# Designing an antibody against a GDYXXLXY domain-containing protein

The target is a GDYXXLXY domain-containing protein from Erythrobacteraceae, possibly a single domain of it. The binder is an antibody Fv.

Target sequence: MRRPFALAAALALPLAGLGLSWAAAEYTSRQGTVWHVPITGYDPRDILRGHYVIYTYDWPGLETAARDRQFGDTLCLEGNAPHLTRAFPPQGRPCAAFVTARGGWNDPEGGLASGRLYVAQERATELERRLADPALQGMVRIRVREDGHLTPLDITFRERDGEAAQTTRNER

Starting heavy and light chains: VH: EVQLVESGGGLVKPGGSLKLSCAASGFFFLLHAMSWVRQSPEKRLEWVATINGVIGTTYYPDSVKGRFTISRDNAKNTLYLQMSSLRSDDTAIYYCTRGKNSDKVLDYWGQGTILTVSS VL: DIVVTQSPKFMSTSAGDRVSITCKARQDILAWRNWYQQKPGQSPKLLIYRISTRNTGVPDRFTGSGSGTDFTLTISSVQSEDVADYFCQQGSGYSYTFGAGTKLELK

Modelled complex:
């Protein structure tokens, strides 16, 4: 009689530990993965006037990978996070990382075409200058949850490769 | 393959109105800013309007502000230019153009449609 | 108003020659600086953007450079298919201006 109850208690503690470990792993995966996505279609002066930027996502390689507009609301993300190498529509294969449009591709709130970020007042002047600089590529840091939900976080920059960026830098 | 096909040009008297259309295909229309650029009979190029993709913010030079309205229908992949209070110096070939990485770089141009403003 | 001055207006040259077309802006500002080619009977095509980056399919003989308010298109060895009008463009903020153009002809 006591051996079955003691055995049940001895199994319950490890199972509870496994359950908590599973719950912690599930919570961590729902925090998402950060990616850096190039952006375009913004007016840097809007930051000085309204302390926000409205932008278009420039998904790397998307137009080459999708020659037909008949693809769903999901993009596969390829690269070593946070560094995005390319994005492409699924082609019947599982994506290791993906983002899904909410309310359709061109939805202003949950779409994958555009987004909006508020900018802290103290950053406005420097951010406006850097977004206007042709030597820099503006980037949005996005968080992508395991369910594909995209949340824009902040703006960062990388140097544009090639002679234009180097020529401009050398002359300044 | 990217294609931009303009239509709606013609002969209009001064003070008249006309609406141009541009049918776009072969790319994600809503991801691109779109612009109209005109070329005078003297071959001078002049930017006349730009519209952002999904958000739809519009920009105009002073020469046409208040007279021209750019618009887009993303469901139909179509760009429009509504022109009013037309003057003889609006006579030009009107090109539909696509923005590349930015609305400052026009990587594809249509064949153009001709507007003639004359008595 | 930002004015872009393009020179020369006309250029007559021989096949194989090296030619240069220059545009000057009136102020040194952070701006996009691009070149377009318009062959006879055709619409303009993007040739070079961001001063020196060649567009897809543009031959290596076309190079762009810039210094201060000046930016230059160079054709290292002109060929018969290069007969065209060439336009520079400057884009800043949400507006842009084109140069007056350069007509390139072969002798």
């Amino acid at each position: 009689m006591r051996r079955p109850f003691a055995l049940a208690a001895a199994l319950a503690l490890p199972l509870a530990g496994l359950g908590l470990s599973w719950a912690a792993a599930e919570y961590t995966s729902r925090q998402g993965t950060v990616w850096h996505v190039p952006i375009t279609g913004y007016d840097p002066r809007d930051i000085l006037r309204g302390h926000y930027v409205i932008y278009t996502y420039d998904w790397p390689g998307l137009e080459t990978a999708a020659r037909d507009r008949q693809f769903g609301d999901t993009l596969c993300l390829e690269g070593n996070a946070p560094h995005l190498t390319r994005a492409f529509p699924p082609q019947g294969r599982p994506c290791a990382a993906f983002v899904t449009a909410r309310g359709g591709w061109n939805d202003p709130e949950g779409g994958l075409a555009s987004g909006r970020l508020y900018v802290a007042q103290e950053r406005a002047t420097e951010l406006e200058r850097r977004l206007a600089d042709p030597a820099l590529q503006g980037m949005v840091r996005i968080r992508v949850r395991e369910d594909g939900h995209l949340t824009p976080l902040d703006i960062t920059f990388r140097e544009r490769d090639g002679e234009a960026a180097q020529t401009t830098r050398n002359e300044r | 393959e990217v294609q931009l096909v303009e239509s709606g040009g013609g002969l209009v008297k001064p003070g008249g109105s006309l609406k141009l259309s541009c049918a776009a295909s072969g790319f994600f229309f809503l991801l691109h800013a779109m612009s109209w650029v005109r070329q005078s009979p003297e071959k001078r190029l002049e930017w006349v309007a730009t519209i952002n993709g999904v958000i739809g913010t519009t920009y105009y030079p002073d020469s046409v502000k208040g007279r021209f309205t750019i618009s887009r229908d993303n469901a139909k992949n179509t760009l429009y230019l509504q022109m009013s209070s037309l003057r003889s110096d609006d006579t030009a070939i009107y090109y539909c153009t696509r923005g590349k990485n930015s609305d400052k770089v026009l990587d594809y141009w249509g064949q153009g449609t001709i507007l003639t403003v004359s008595s | 108003d930002i004015v872009v001055t393009q020179s020369p207006k006309f250029m007559s040259t021989s096949a194989g020659d090296r030619v240069s077309i220059t545009c000057k802006a009136r102020q040194d500002i952070l701006a996009w600086r691009n070149w377009y080619q318009q062959k006879p009977g055709q619409s303009p095509k993007l040739l070079i953007y961001r001063i020196s980056t060649r567009n897809t399919g543009v031959p290596d003989r076309f190079t762009g450079s810039g210094s201060g308010t000046d930016f230059t298109l160079t054709i290292s060895s002109v060929q018969s298919e290069d007969v065209a009008d060439y336009f520079c463009q400057q884009g800043s903020g949400y507006s842009y201006t084109f140069g007056a153009g350069t007509k390139l002809e072969l002798k």

The starting site includes target strand residues T40, G41 and I54, helical L62 and E63, and loop residues W105, N106, D133, P134 and R160. Binder residues are labelled heavy or light and numbered sequentially along each chain; residues without a chain label are the target's.

All structures and binding outcomes here are computed, not measured. Each trial is made on, and compared with, the best design so far, called the incumbent.

## Trial 1

Q: Does light G93F gain or lose affinity for the target?

A: It gains predicted affinity and becomes the incumbent. Glycine in CDR-L3 had no lasting contact, whereas phenylalanine rests against Y42, P44, L131 and A132, probably covering a hydrophobic patch. Elsewhere, heavy Y59 gains a hydrogen bond to D43, and light R33 a salt bridge with E171.

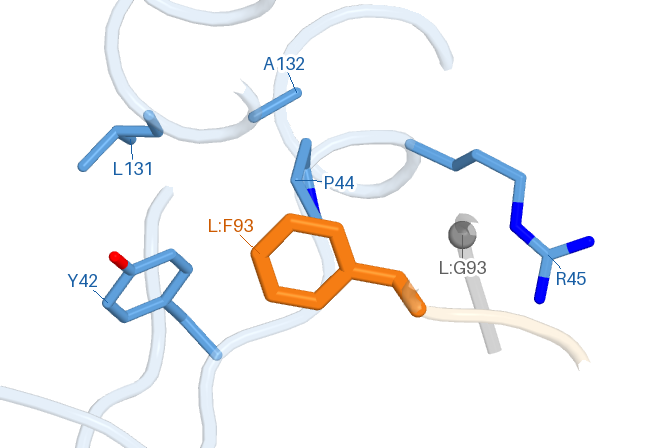
Light G93F near target Y42, P44, L131 and A132, with the old side chain gray, the new orange and target residues blue. Only one of the repeated predictions is pictured each time, with dashes for its possible hydrogen bonds; the description keeps to bonds found in a majority of the models.

## Trial 2

Q: What happens to binding with light L30W + light R33T?

A: Predicted binding deteriorates sharply, and the incumbent stays. In CDR-L1, the leucine lay against T168 and R172, and the arginine paired with E171. The variant cannot be placed reliably. Tryptophan may be too bulky and threonine cannot form the salt bridge, but their effects are not separable.

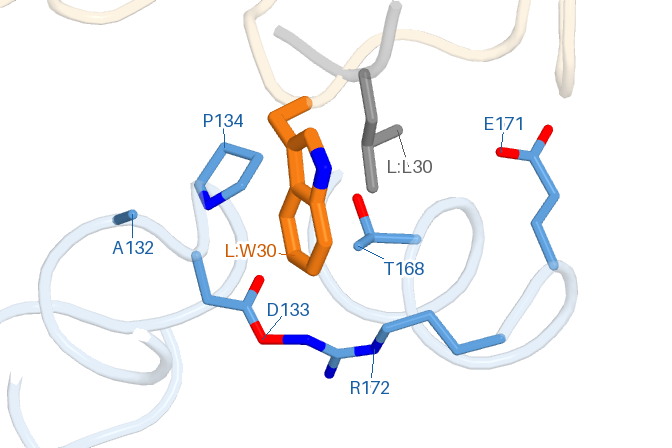
Light L30W with target P134, T168, E171 and R172.

## Trial 3

Q: What's the likely effect of heavy F28P?

A: Likely a large loss in binding, so it is dropped. This CDR-H1 phenylalanine sat against L62 and F71; with proline, no dependable binding position emerges. Proline offers less hydrophobic surface and restricts the backbone, and either could matter.

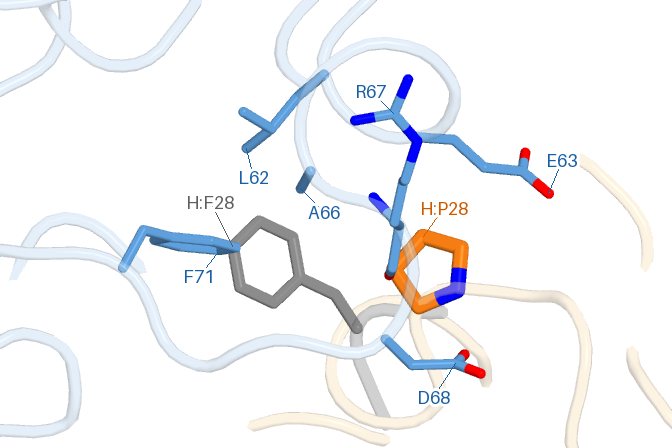
Heavy F28P with target L62, E63 and F71.

## Trial 4

Q: What consequence does light W32E + light S52Y have?

A: Modelled binding becomes weaker, and neither replacement is kept. The CDR-L1 tryptophan lay against P134 and R160, and the CDR-L2 serine against E163. Neither successor holds a contact, and the bonds to D43 and E171 disappear. Glutamate plausibly substitutes poorly for a broad ring against proline, though the tyrosine may share the blame.

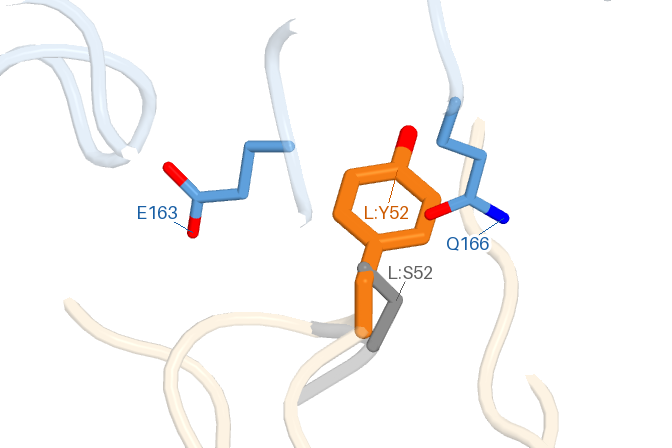
Light S52Y with target E163 and Q166, the old binder overlaid on the new pose.

## Trial 5

Q: Any binding penalty from light A31S + light S92Y?

A: None; the prediction is a bonus, and both join the incumbent. Light 31 only grazes P134 before and after. Light 92 goes from no lasting contact to meeting R45 and A132, while light F93 and light Y94 gain hydrogen bonds to R45 and G41. Heavy R98 loses its salt bridge with E63. The tyrosine's added surface is a plausible cause, though untested alone.

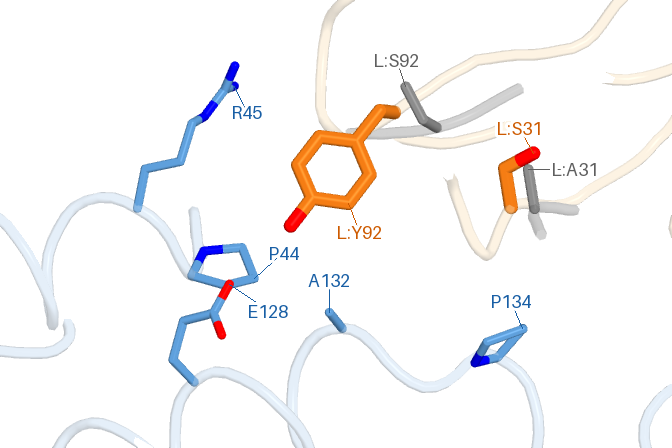
Light S92Y + light A31S with target R45, A132 and P134.

## Trial 6

Q: Suppose someone swapped in heavy H32R + light F93I. Would that be an upgrade?

A: No, a predicted downgrade, and the incumbent stands. In CDR-H1, arginine turns histidine's hydrogen bond with E63 into a salt bridge. Isoleucine keeps only P44, giving up Y42, A132 and the backbone bond to R45, and light Y94 leaves G41. Thinner CDR-L3 contact may outweigh the new charge pair.

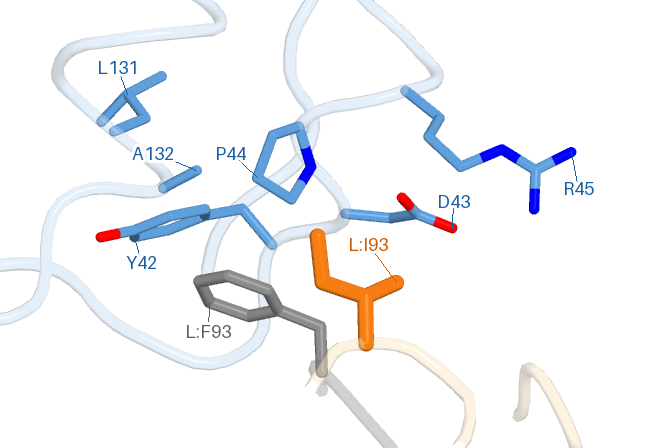
Light F93I with target Y42, P44, R45 and A132.

## Trial 7

Q: Does heavy L31G + light Y92P gain or lose affinity?

A: It loses much predicted affinity and is discarded. The leucine touched A113, and the tyrosine R45 and A132; the variant has no trustworthy placement. Both replacements remove contact surface and alter loop flexibility, so either could be responsible.

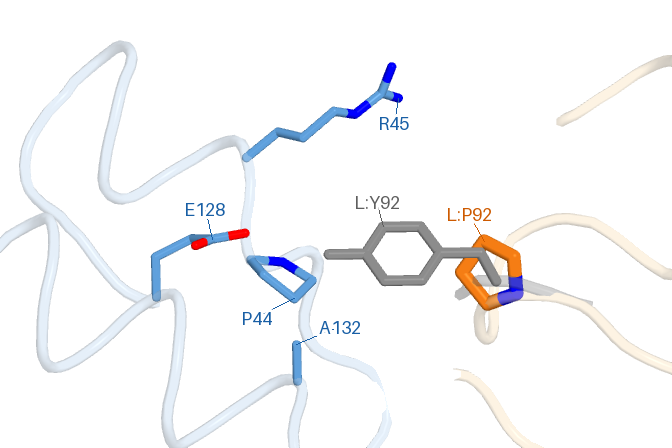
Light Y92P with target R45, E128 and A132.

## Trial 8

Q: What happens to binding with light F93T?

A: Computed binding deteriorates greatly, so phenylalanine stays. Its ring covered Y42, P44 and A132, while the threonine variant finds no convincing pose. This lone replacement suggests that a small, polar side chain suits the patch poorly.

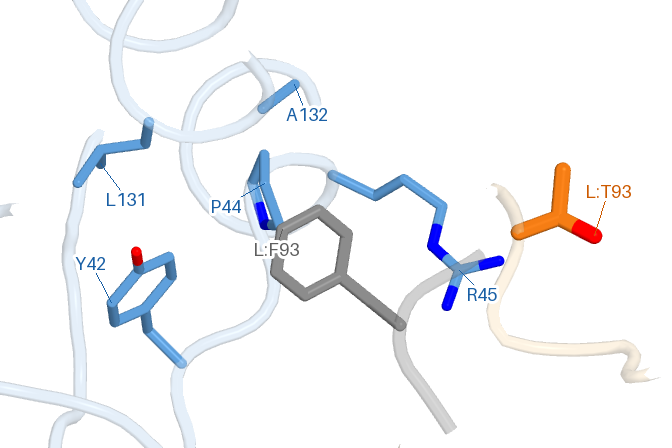
Light F93T overlaid on the earlier design's pose, with target Y42, P44 and A132.

## Trial 9

Q: What's the likely effect of heavy F28A + light L30F?

A: Likely a large loss, and the pair is rejected. Heavy F28 met L62, R69, F71 and W105, whereas light L30 only skimmed A132, D133 and P134. The variant's position is uncertain. Losing the heavy-chain ring would fit trial 3, but added bulk at light 30 would also fit trial 2.

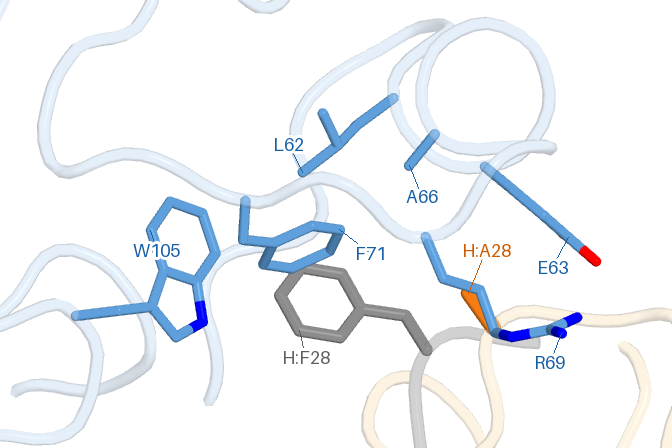
Heavy F28A with target L62, R69, F71 and W105.

## Trial 10

Q: What consequence does light Y94N have?

A: Predicted binding becomes much weaker, and tyrosine is retained. It lay against G41 and D43 and hydrogen-bonded to the G41 backbone; the shorter asparagine merely brushes D43. Light Y92 and light F93 also lose contacts, suggesting that this tyrosine helps seat CDR-L3. Heavy R98 regains its E63 salt bridge without rescuing the design.

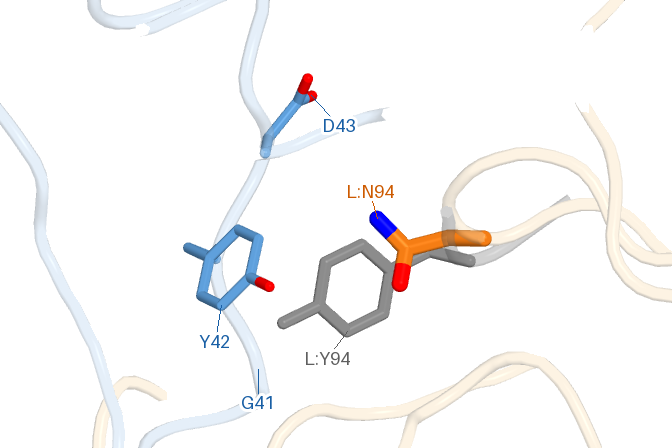
Light Y94N with target G41, Y42 and D43.

## Trial 11

Q: Any binding penalty from heavy F27A?

A: Yes, a large predicted penalty, so the incumbent remains. This CDR-H1 phenylalanine only grazed R69, and alanine grazes A66 and R67, which hardly explains the drop. However, heavy F28 loses R69 and W105, and heavy L30 loses N106. The ring may support the loop's shape.

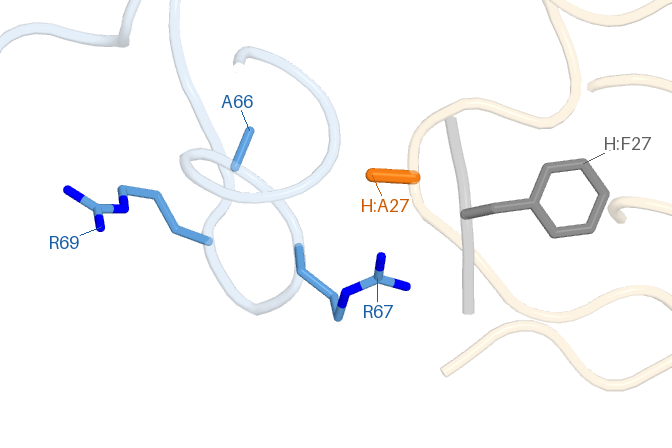
Heavy F27A with target A66, R67 and R69.

## Trial 12

Q: Would swapping in light T53Y + light F93V be an upgrade?

A: No, the prediction is a wash, and neither is adopted. In CDR-L2, threonine skimmed A164, while tyrosine rests against D161. Valine meets D43 and P44 but gives up Y42, A132 and the R45 backbone bond. Nonpolar valine may be tolerated better than similarly sized threonine, or the new tyrosine may offset a loss.

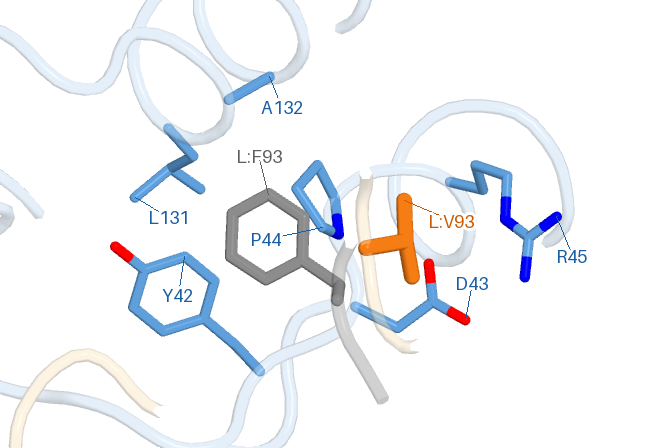
Light F93V with target Y42, D43, P44 and A132.

## Trial 13

Q: Does heavy F27A + light L30G gain or lose affinity?

A: It loses heavily in predicted affinity and is set aside. The original residues touched R69 and the A132 to P134 stretch only faintly, yet the variant has no reliable pose. Heavy F27A was costly alone, so little can be concluded about the glycine.

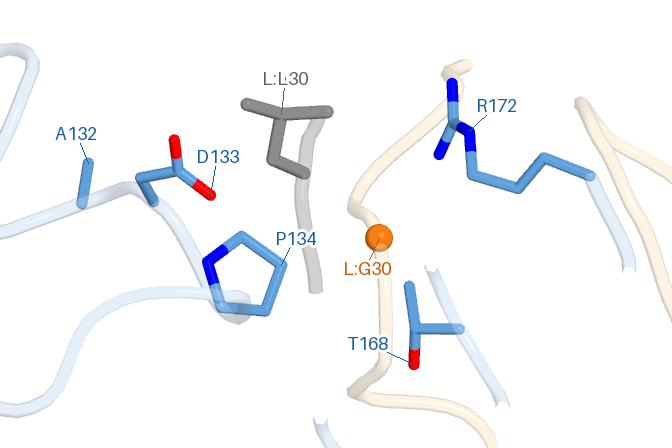
Light L30G overlaid on the earlier design's pose, with target A132, D133 and P134.

## Trial 14

Q: What happens to binding with heavy Y59H + light F93V?

A: Binding probably deteriorates, leaving the incumbent in place. Histidine in CDR-H2 loses tyrosine's hydrogen bond to D43, perhaps for lack of reach. Valine now touches only R45, leaving Y42, P44 and A132. The contrast with trial 12 hints that heavy Y59 matters, but valine was never tried alone.

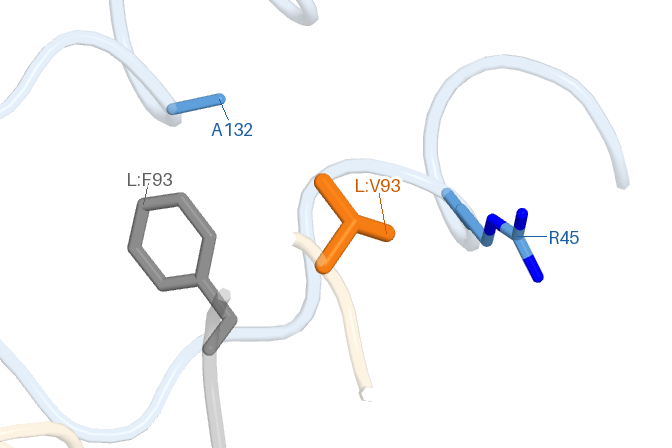
Light F93V with target R45 and A132, the old binder overlaid on the new pose.

## Trial 15

Q: What's the likely effect of light F93L + light Y94Q?

A: Likely a large loss, and both are dropped. Leucine meets P44 and R45 but not Y42 or A132. Glutamine loses the G41 hydrogen bond and only brushes D43 and R45. As in trial 10, an amide seems a poor substitute for the tyrosine, though leucine may contribute.

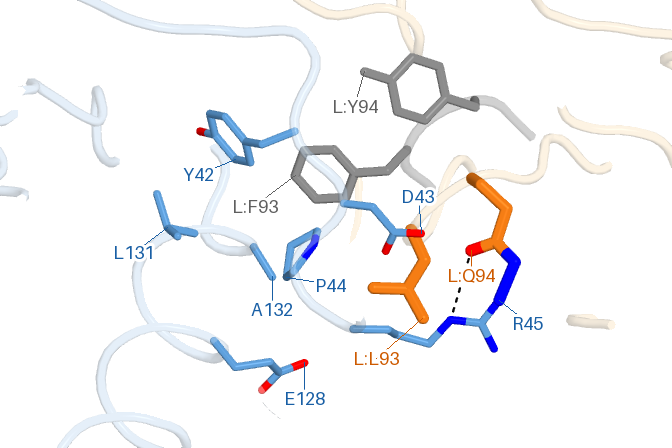
Light F93L + light Y94Q with target Y42, D43, P44, R45 and A132.

## Trial 16

Q: What consequence does heavy I55P + light S95T have?

A: Predicted binding becomes stronger, and both enter the incumbent. The direct contacts do not explain it: proline in CDR-H2 touches I54 more faintly than isoleucine did, and light 95 holds no contact before or after. Elsewhere, heavy L30 gains W105, heavy V54 gains N106, and heavy K104 hydrogen-bonds to the L131 backbone. Either replacement might subtly reposition the loops.

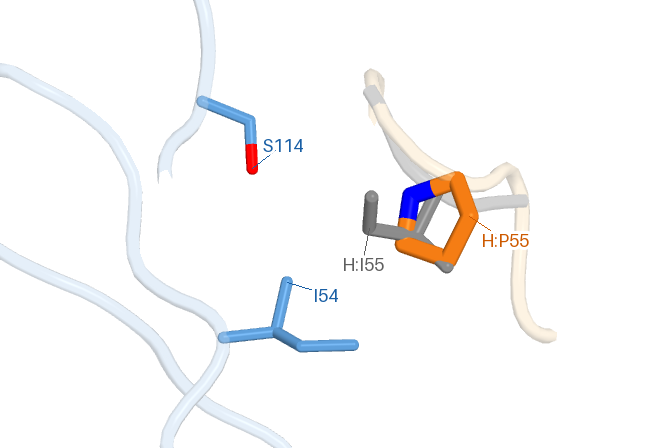
Heavy I55P with target I54 and S114.

## The overall best design

The design from trial 16 carries light G93F + light A31S + light S92Y + heavy I55P + light S95T. Its predicted binding is far better than the start's, with moderate confidence in the interface.

Final sequences: VH: EVQLVESGGGLVKPGGSLKLSCAASGFFFLLHAMSWVRQSPEKRLEWVATINGVPGTTYYPDSVKGRFTISRDNAKNTLYLQMSSLRSDDTAIYYCTRGKNSDKVLDYWGQGTILTVSS VL: DIVVTQSPKFMSTSAGDRVSITCKARQDILSWRNWYQQKPGQSPKLLIYRISTRNTGVPDRFTGSGSGTDFTLTISSVQSEDVADYFCQQGYFYTYTFGAGTKLELK

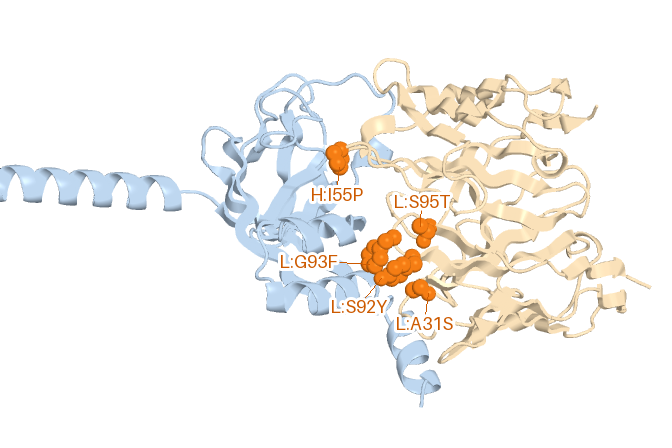
The final complex, with the target pale blue, the binder pale orange and side chains that differ from the start as orange spheres.

## What this target wants

The predictions favor an aromatic CDR-L3. Phenylalanine at light 93 covers the patch around Y42, P44, L131 and A132, although valine held level in one pairing. Tyrosine is preferred at light 94, where it reached G41 and D43. Tyrosine at light 92, supported only by paired trials, ends up hydrogen-bonded to E128.

They also favor a hydrophobic CDR-H1, with heavy F28 against L62, F71 and W105, leucines at heavy 30 and 31 near W105 and A113, and heavy F27 kept despite its faint contact. With less direct evidence, they support light W32 against P134 and hydrogen bonds from heavy H32 to E63 and heavy Y59 to D43.

The predictions argue against threonine at light 93, amides at light 94, and removing the rings at heavy 27 or 28. An added salt bridge to E63 never made up for the losses that accompanied it.